Student: The target is an ECF subfamily RNA polymerase sigma-70 factor from Micromonosporaceae: MSPPVRDRDRGTLEPVPATGASATGASAVAGFDEFYAANFDSLTLQLCAYTGDLAFAQDLVQDAFCRALPRWQTISMYDNPTAWVRRVAWNLAKNRFRQVRRAFAAAARMRPATVDAPTADRVDLVRALAKVPARARRVFILYHIADLSIADIAVQEQAAENTVKSWLRRARLVLAEELAEKWTEDDGAGSR

The starting binder is a nanobody: EVQLVESGGRLVRTGGSLRLSCAASGFTFSKWNMGWFRQAPGKEREVVAAIMPSGFFTWHADFVKGRFTISRDNAKNTVYLQMNSLKPEDTAVYYCAALYLTRSGGFRVYWGQGTQVTVSS

Here is the predicted structure of the unmutated complex.
Amino acid sequence: MSPPVRDRDRGTLEPVPATGASATGASAVAGFDEFYAANFDSLTLQLCAYTGDLAFAQDLVQDAFCRALPRWQTISMYDNPTAWVRRVAWNLAKNRFRQVRRAFAAAARMRPATVDAPTADRVDLVRALAKVPARARRVFILYHIADLSIADIAVQEQAAENTVKSWLRRARLVLAEELAEKWTEDDGAGSR
Amino acid sequence: EVQLVESGGRLVRTGGSLRLSCAASGFTFSKWNMGWFRQAPGKEREVVAAIMPSGFFTWHADFVKGRFTISRDNAKNTVYLQMNSLKPEDTAVYYCAALYLTRSGGFRVYWGQGTQVTVSS
Repeated sequence: MSPPVRDRDRGTLEPVPATGASATGASAVAGFDEFYAANFDSLTLQLCAYTGDLAFAQDLVQDAFCRALPRWQTISMYDNPTAWVRRVAWNLAKNRFRQVRRAFAAAARMRPATVDAPTADRVDLVRALAKVPARARRVFILYHIADLSIADIAVQEQAAENTVKSWLRRARLVLAEELAEKWTEDDGAGSR
Repeated sequence: EVQLVESGGRLVRTGGSLRLSCAASGFTFSKWNMGWFRQAPGKEREVVAAIMPSGFFTWHADFVKGRFTISRDNAKNTVYLQMNSLKPEDTAVYYCAALYLTRSGGFRVYWGQGTQVTVSS
């Protein structure tokens, strides 16, 4: 059995082979995969009880495991490595709620739907959207309402990203015309 | 068509109780954070309470803590505000809101039209 490689050889930039790092190093990596597979679904279900969204709970638990991986040699020696991952995932959930609270506080500084007139102009937007060609309207809704990225929309619509951008521009132009025409026709000059 | 429709606002006496409801439609209610806001005449809007999709994480402003309770029923797409021990300073228009944190670090918010709560001496 060869003696272990000394850490003093920092002059080399080549990675140390995993099997050459140590027998426990190779076992620790295999142990992590087993640990992940055994615990992911259970932790996800536990987190989903707090988040109410399975996909979000999966993302939080995945993030917690990703944070565990660089520390696995240490964490694997704890009495309860699963508890460590659970604590991290739970803290990530709490951080998300803190972000939600801050977003609500910021939203309070924005106008409510009824700045001057209690009848919000949501009806006008719906009417204007009806004038947008169907594909451009769908892309506008996916981007602005559903918060999909241009790339996600491009895949979903089976179109190039530049085509998606063109559809967004088209929708915005139609909306601008329809909302401006309403203002000039009804009481755009009467705006207080 | 996103709609948030508040109901239950009315005139009540000091010390009374009231339950506000907000019925939601046009979006996946169970994935959105919900909140209640209020605005009294001549005052800035303020957050009263907030609740995450599961209902487990809740927050209440200090000025209502112990008196108001936010809850939600995802099967009915409805968020509630139970208001107890009402005081004249609770007189305001109460709004429900739906909020979603975006991938870009911002947020999207939908507002209700509000319901008037008046607390008399």

Where does it sit?

Tutor: On a mostly helical site. Numbered sequentially, binder N33, F37, V47, A50 and L99 surround target F104. CDR2 covers target Y50 and F97, and CDR3 lies along target R96 to M110. All structures and outcomes here come from comparing computed predictions, not from measurements.

Student: I need at least a match for the starting design. Does G106S/R108K clear that bar?

Tutor: Yes, it is predicted to surpass it, and becomes the parent sequence. Neither new residue makes a steady contact, and the old R108 only grazes target D147. The gain may be indirect: the binder shifts, its V47 meets target A105, and its L101 and T102 backbones hydrogen-bond to target R96.

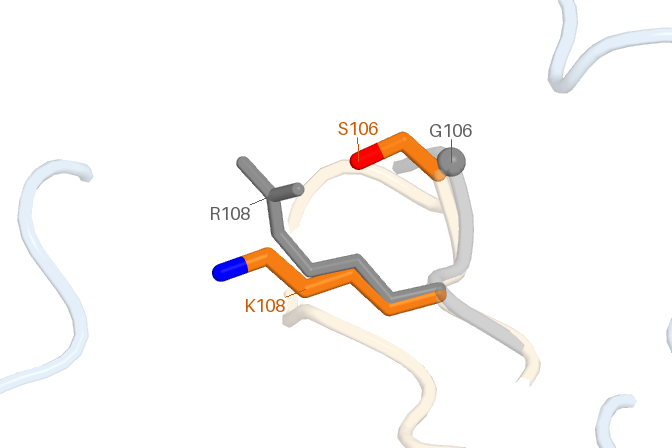
G106S/R108K, with old side chains gray and new ones orange; target residues, blue in close-ups, are too distant to appear. These views use one predicted model apiece and draw its polar contacts as dashes; only those that persist from model to model count as bonds in the text.

Student: Is S30G/R103L a better binder than the parent sequence?

Tutor: No, it is predicted to be poorer. Binder position 30 brushes target G52 either way. Leucine at 103 loses arginine's salt bridge to target D59 and its packing against H144, probably the main cost.

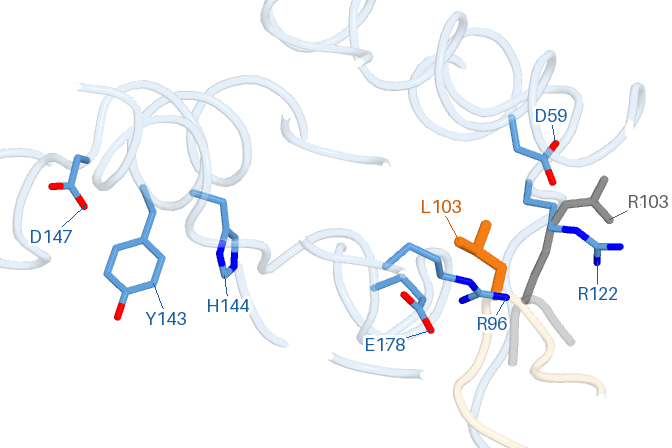
R103L with target D59, R96, H144 and D147.

Student: Would you keep F56A/F57M/K108R or drop it?

Tutor: Drop it; predicted binding suffers. Both binder phenylalanines touch target W90, and neither replacement does, while R108 makes only glancing contacts. Lost aromatic surface may explain this.

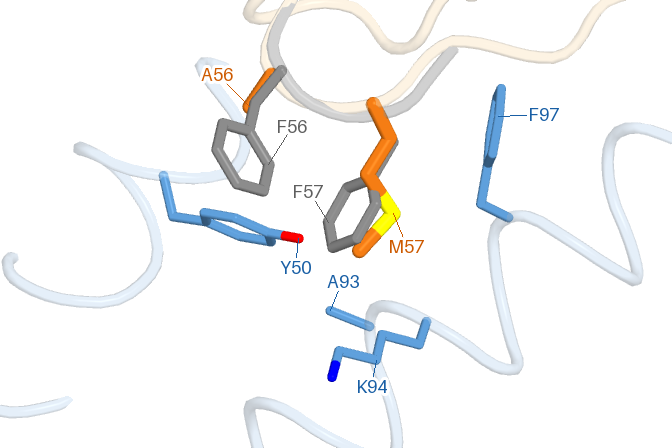
F56A/F57M with target Y50, A93, K94 and F97.

Student: Does S30L/M52Y/F57I at least match the parent sequence?

Tutor: No, it falls short in the prediction. Binder L30 has no steady contact and Y52 adds target T51. Branched I57 keeps target F97 but gives up W90, A93 and K94, a plausible cause.

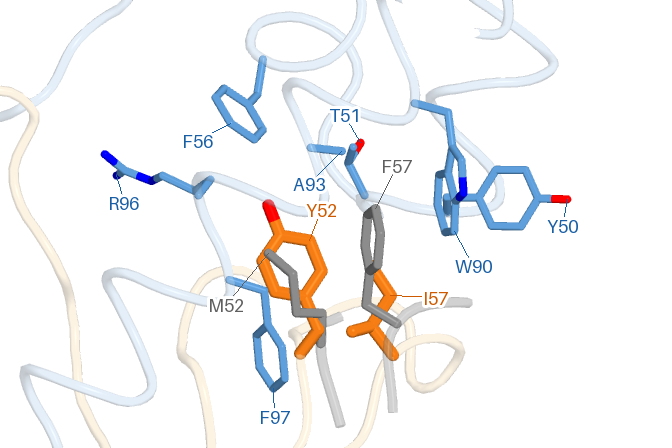
M52Y/F57I with target T51, F56, W90 and F97.

Student: Is K31S/F56I the better binder?

Tutor: No, it is modelled as poorer. Binder position 31 stays peripheral. Isoleucine at 56 retains target Y50 but loses W90, suggesting that the broad ring fits better.

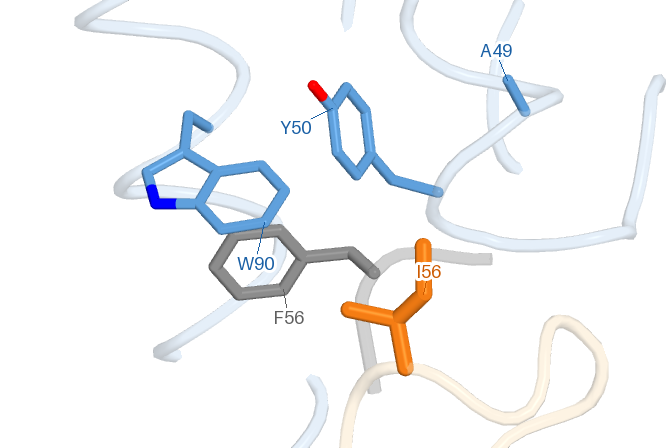
F56I with target A49, Y50 and W90.

Student: Keep or drop K31R/N33K/G35F?

Tutor: Drop it; predicted binding suffers badly, and no reliable pose emerges. In the parent sequence, K31 skims target D53, N33 rests against target V100 and F104, and G35 lies beside that F104. Larger residues may crowd its pocket.

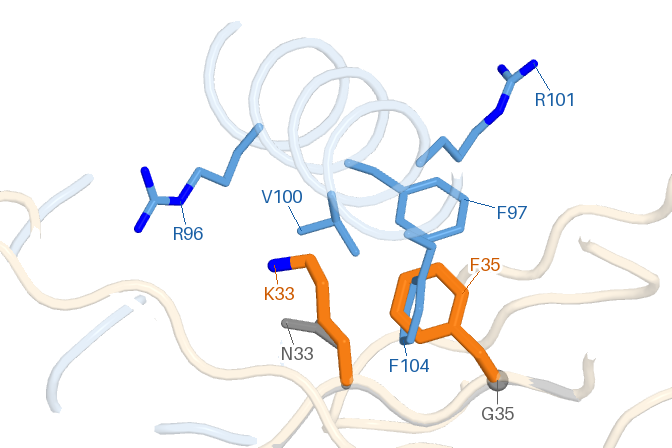
N33K/G35F overlaid on the parent pose, with target V100 and F104.

Student: Does F57M/L101N clear the bar?

Tutor: No, it is predicted to fall far short, with no dependable placement. Binder L101 normally lies against target R96, Q99 and V100, packing that polar asparagine may not sustain. An earlier trial containing F57M retains a pose, which casts suspicion on L101N.

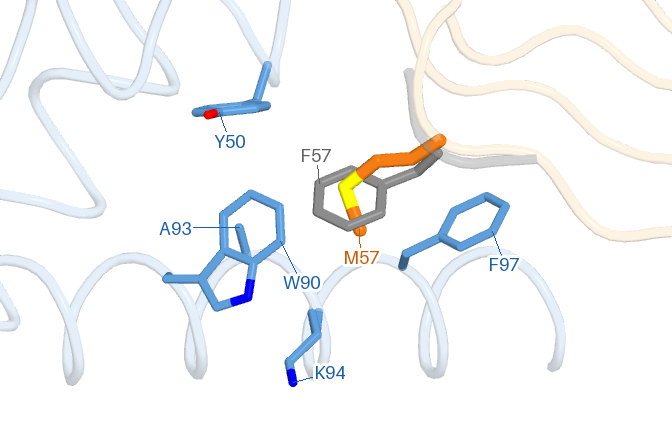
F57M overlaid on the parent pose, with target W90, A93, K94 and F97.

Student: Is G35F/F56L/R103Y an improvement?

Tutor: No, it is computed to be much poorer, and its position is uncertain. It adds bulk beside target F104, removes a ring from target Y50 and takes away the charge paired with target D59. Any of these could hurt.

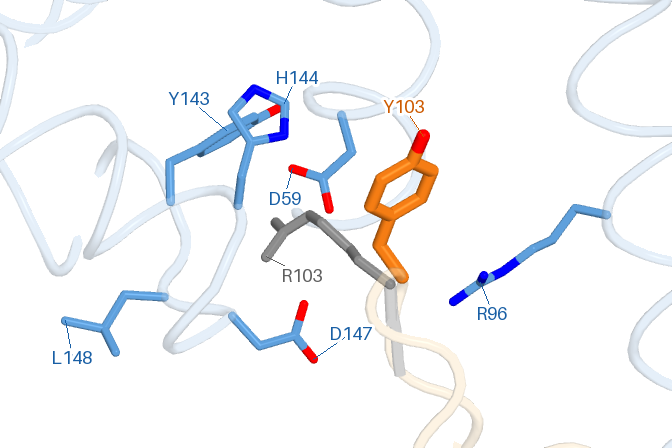
R103Y overlaid on the parent pose, with target D59, H144 and D147.

Student: Would you keep G35T/L99Q?

Tutor: No; expected binding drops sharply, leaving no trustworthy pose. Binder L99 covers target A103 and F104, with its G35 also near that ring. Polar replacements probably suit this hydrophobic patch poorly.

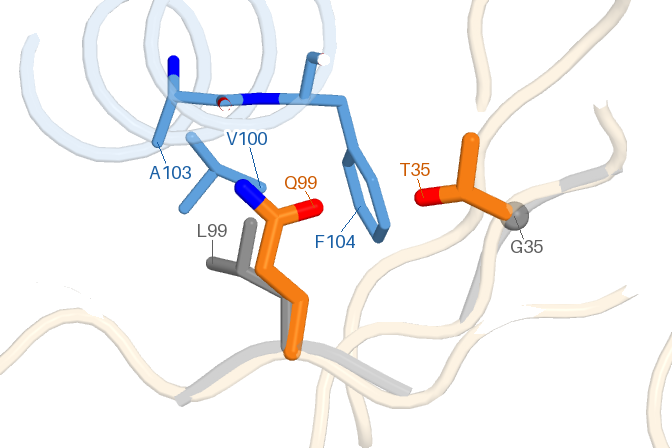
G35T/L99Q overlaid on the parent pose, with target V100, A103 and F104.

Student: Does S54H/F56I/L99V/R103S measure up to the parent sequence?

Tutor: No, its predicted binding falls short. H54 loses serine's hydrogen bonds to target Y50 and T51, I56 loses target W90, shorter V99 loses target A103, and S103 forfeits the salt bridge. Their effects cannot be separated.

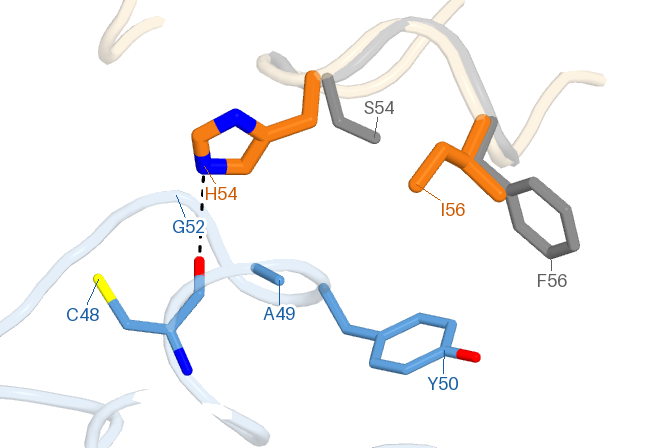
S54H/F56I with target A49, Y50 and G52.

Student: Is I51L/F57L/F107R the better binder?

Tutor: No, it is predicted to be far poorer and cannot be placed reliably. Binder I51 only skims target F97, but the other mutations remove well-packed rings. Charged arginine seems ill suited to target A103, A106 and A107, which binder F107 covers.

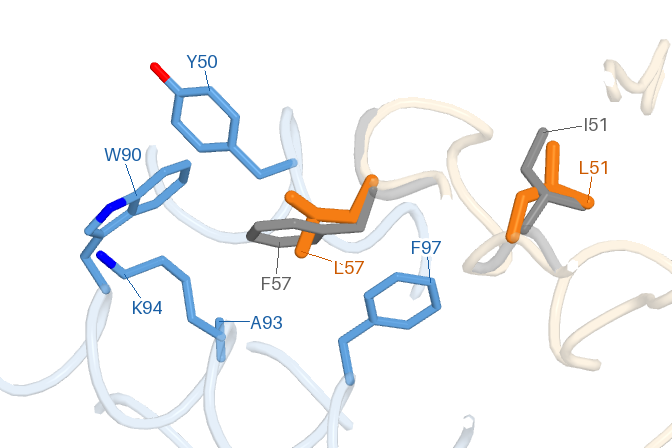
I51L/F57L overlaid on the parent pose, with target W90, A93, K94 and F97.

Student: Keep or drop S30L/F57Q/W59Y/T102S?

Tutor: Keep it as the parent sequence; predicted binding improves. Binder Q57 packs less widely than phenylalanine but retains target F97 and hydrogen-bonds to the target Y50 backbone. Y59 keeps target R101 while losing F97, S102 preserves the backbone bond to target R96, and L30 has no steady partner. The new bond and a shifted pose may outweigh the lost packing, though no mutation is isolated.

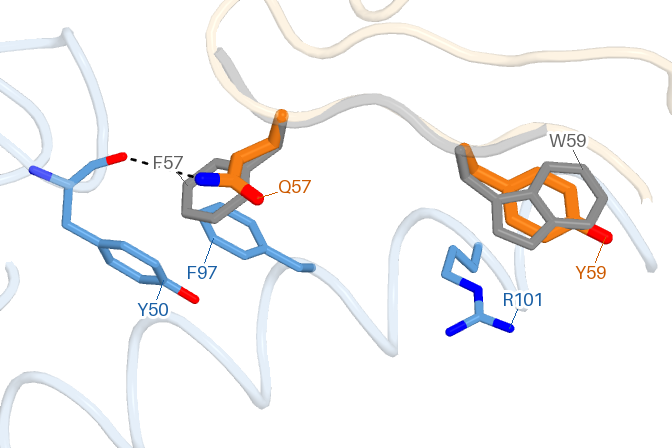
F57Q/W59Y with target Y50, F97 and R101.

Student: Does S54G/Q57M/Y59W clear the new bar?

Tutor: Yes, it surpasses it in the prediction and becomes the parent sequence. Binder G54 and M57 give up hydrogen bonds, but methionine nestles against target T51, A93 and F97. Binder W59 regains target F97, and binder F56 gains target A49 and Y50. Glycine may let the loop settle into better hydrophobic packing.

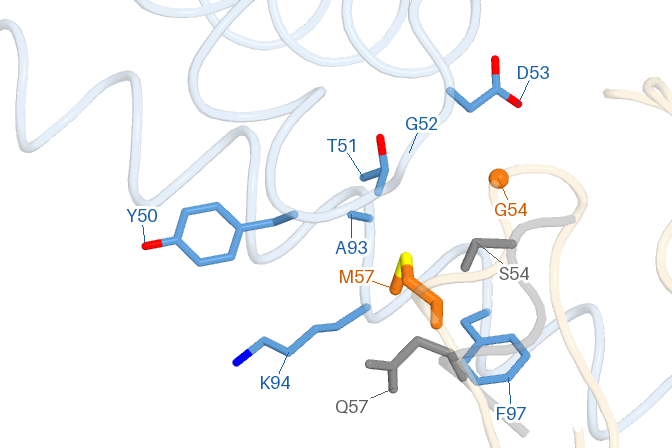
S54G/Q57M with target Y50, T51, G52, A93 and F97.

Student: Is G35N/G54S/R103F better than that?

Tutor: No, it is modelled as far poorer, without a credible pose. In the parent sequence, R103 now forms salt bridges with target D59 and D147 and hydrogen-bonds to the backbones of target Y143 and L148. Phenylalanine's side chain can do neither, though the two lost glycines may also matter.

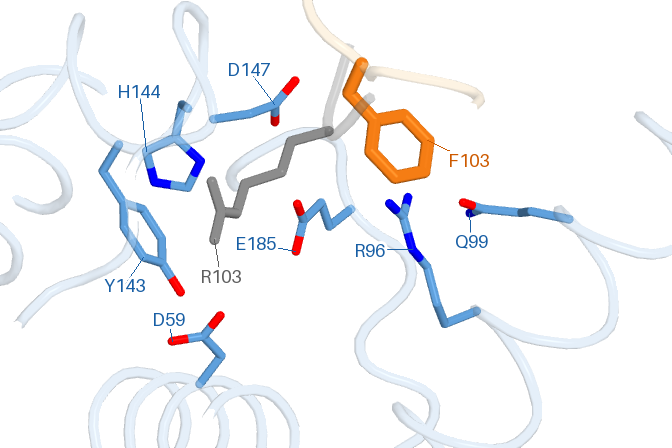
R103F overlaid on the parent pose, with target D59, Y143 and D147.

Student: Would you keep G54S/M57F/S102T?

Tutor: Drop it; predicted binding suffers greatly. Binder S54 and F57 recover their earlier contacts, but the binder's F56 loses target A49 and G52, and its T102 and R103 lose backbone bonds to target R96 and D147, respectively. These trades do not fully explain so large a fall.

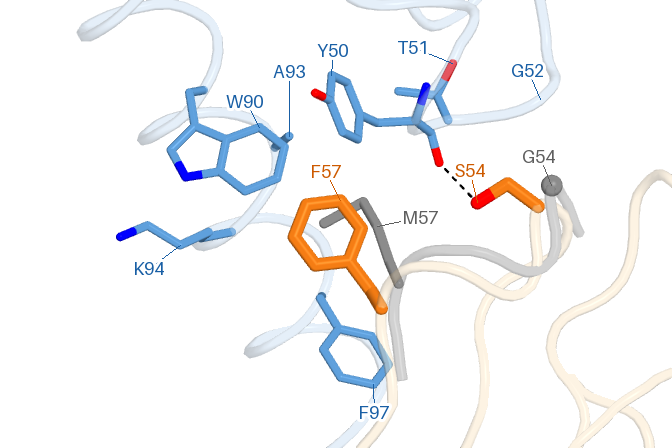
G54S/M57F with target Y50, T51, W90 and F97.

Student: Does L101F/S102D/F107I at least equal the parent sequence?

Tutor: No, it is expected to fall far short. Binder F101 and D102 lose the backbone bonds to target R96, and I107 reaches only target A103. As the pose moves, binder R103 also loses its salt bridge to target D59, suggesting that the whole loop is disturbed.

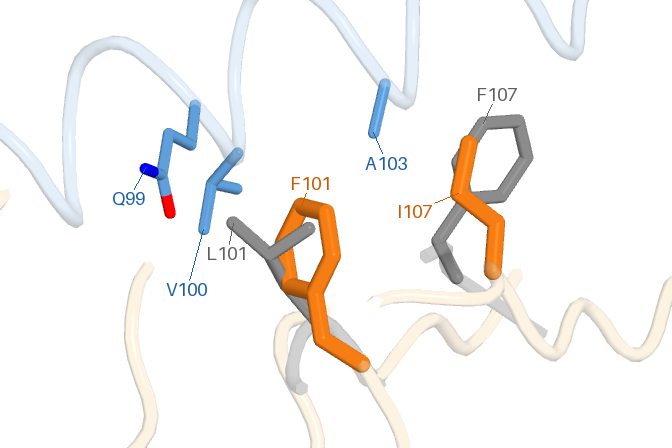
L101F/F107I with target Q99, V100 and A103.

Student: Which design is best overall?

Tutor: The one carrying S30L/S54G/F57M/T102S/G106S/R108K, predicted with a confident interface to bind far better than the start: EVQLVESGGRLVRTGGSLRLSCAASGFTFLKWNMGWFRQAPGKEREVVAAIMPGGFMTWHADFVKGRFTISRDNAKNTVYLQMNSLKPEDTAVYYCAALYLSRSGSFKVYWGQGTQVTVSS

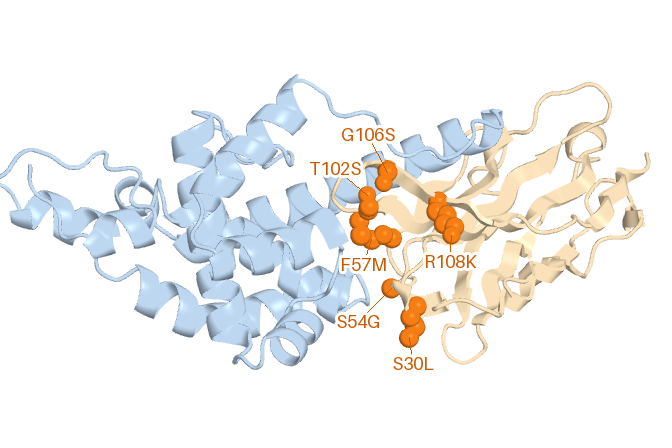
The final complex, with the target pale blue, the binder pale orange and mutated side chains as orange spheres.

Student: What does this target want from a binder?

Tutor: The predictions favor a largely hydrophobic pocket for target F104, built from binder N33, F37, V47, A50 and L99, with glycine at 35. In CDR2, they favor aromatic F56 against target Y50, and M52, M57 and W59 around target F97. Position 57 seems to depend on its neighbors, since methionine features in an improvement only alongside G54.

In CDR3, they favor hydrophobic L101 and F107 along the target helix, backbone bonds from 101 and 102 to target R96, and arginine at 103 for target D59 and D147. Although these lessons come from combined mutations, the predictions argue against enlarging binder position 35, putting polar or charged residues at 99, 101 or 107, and removing the ring at 56 or the charge at 103.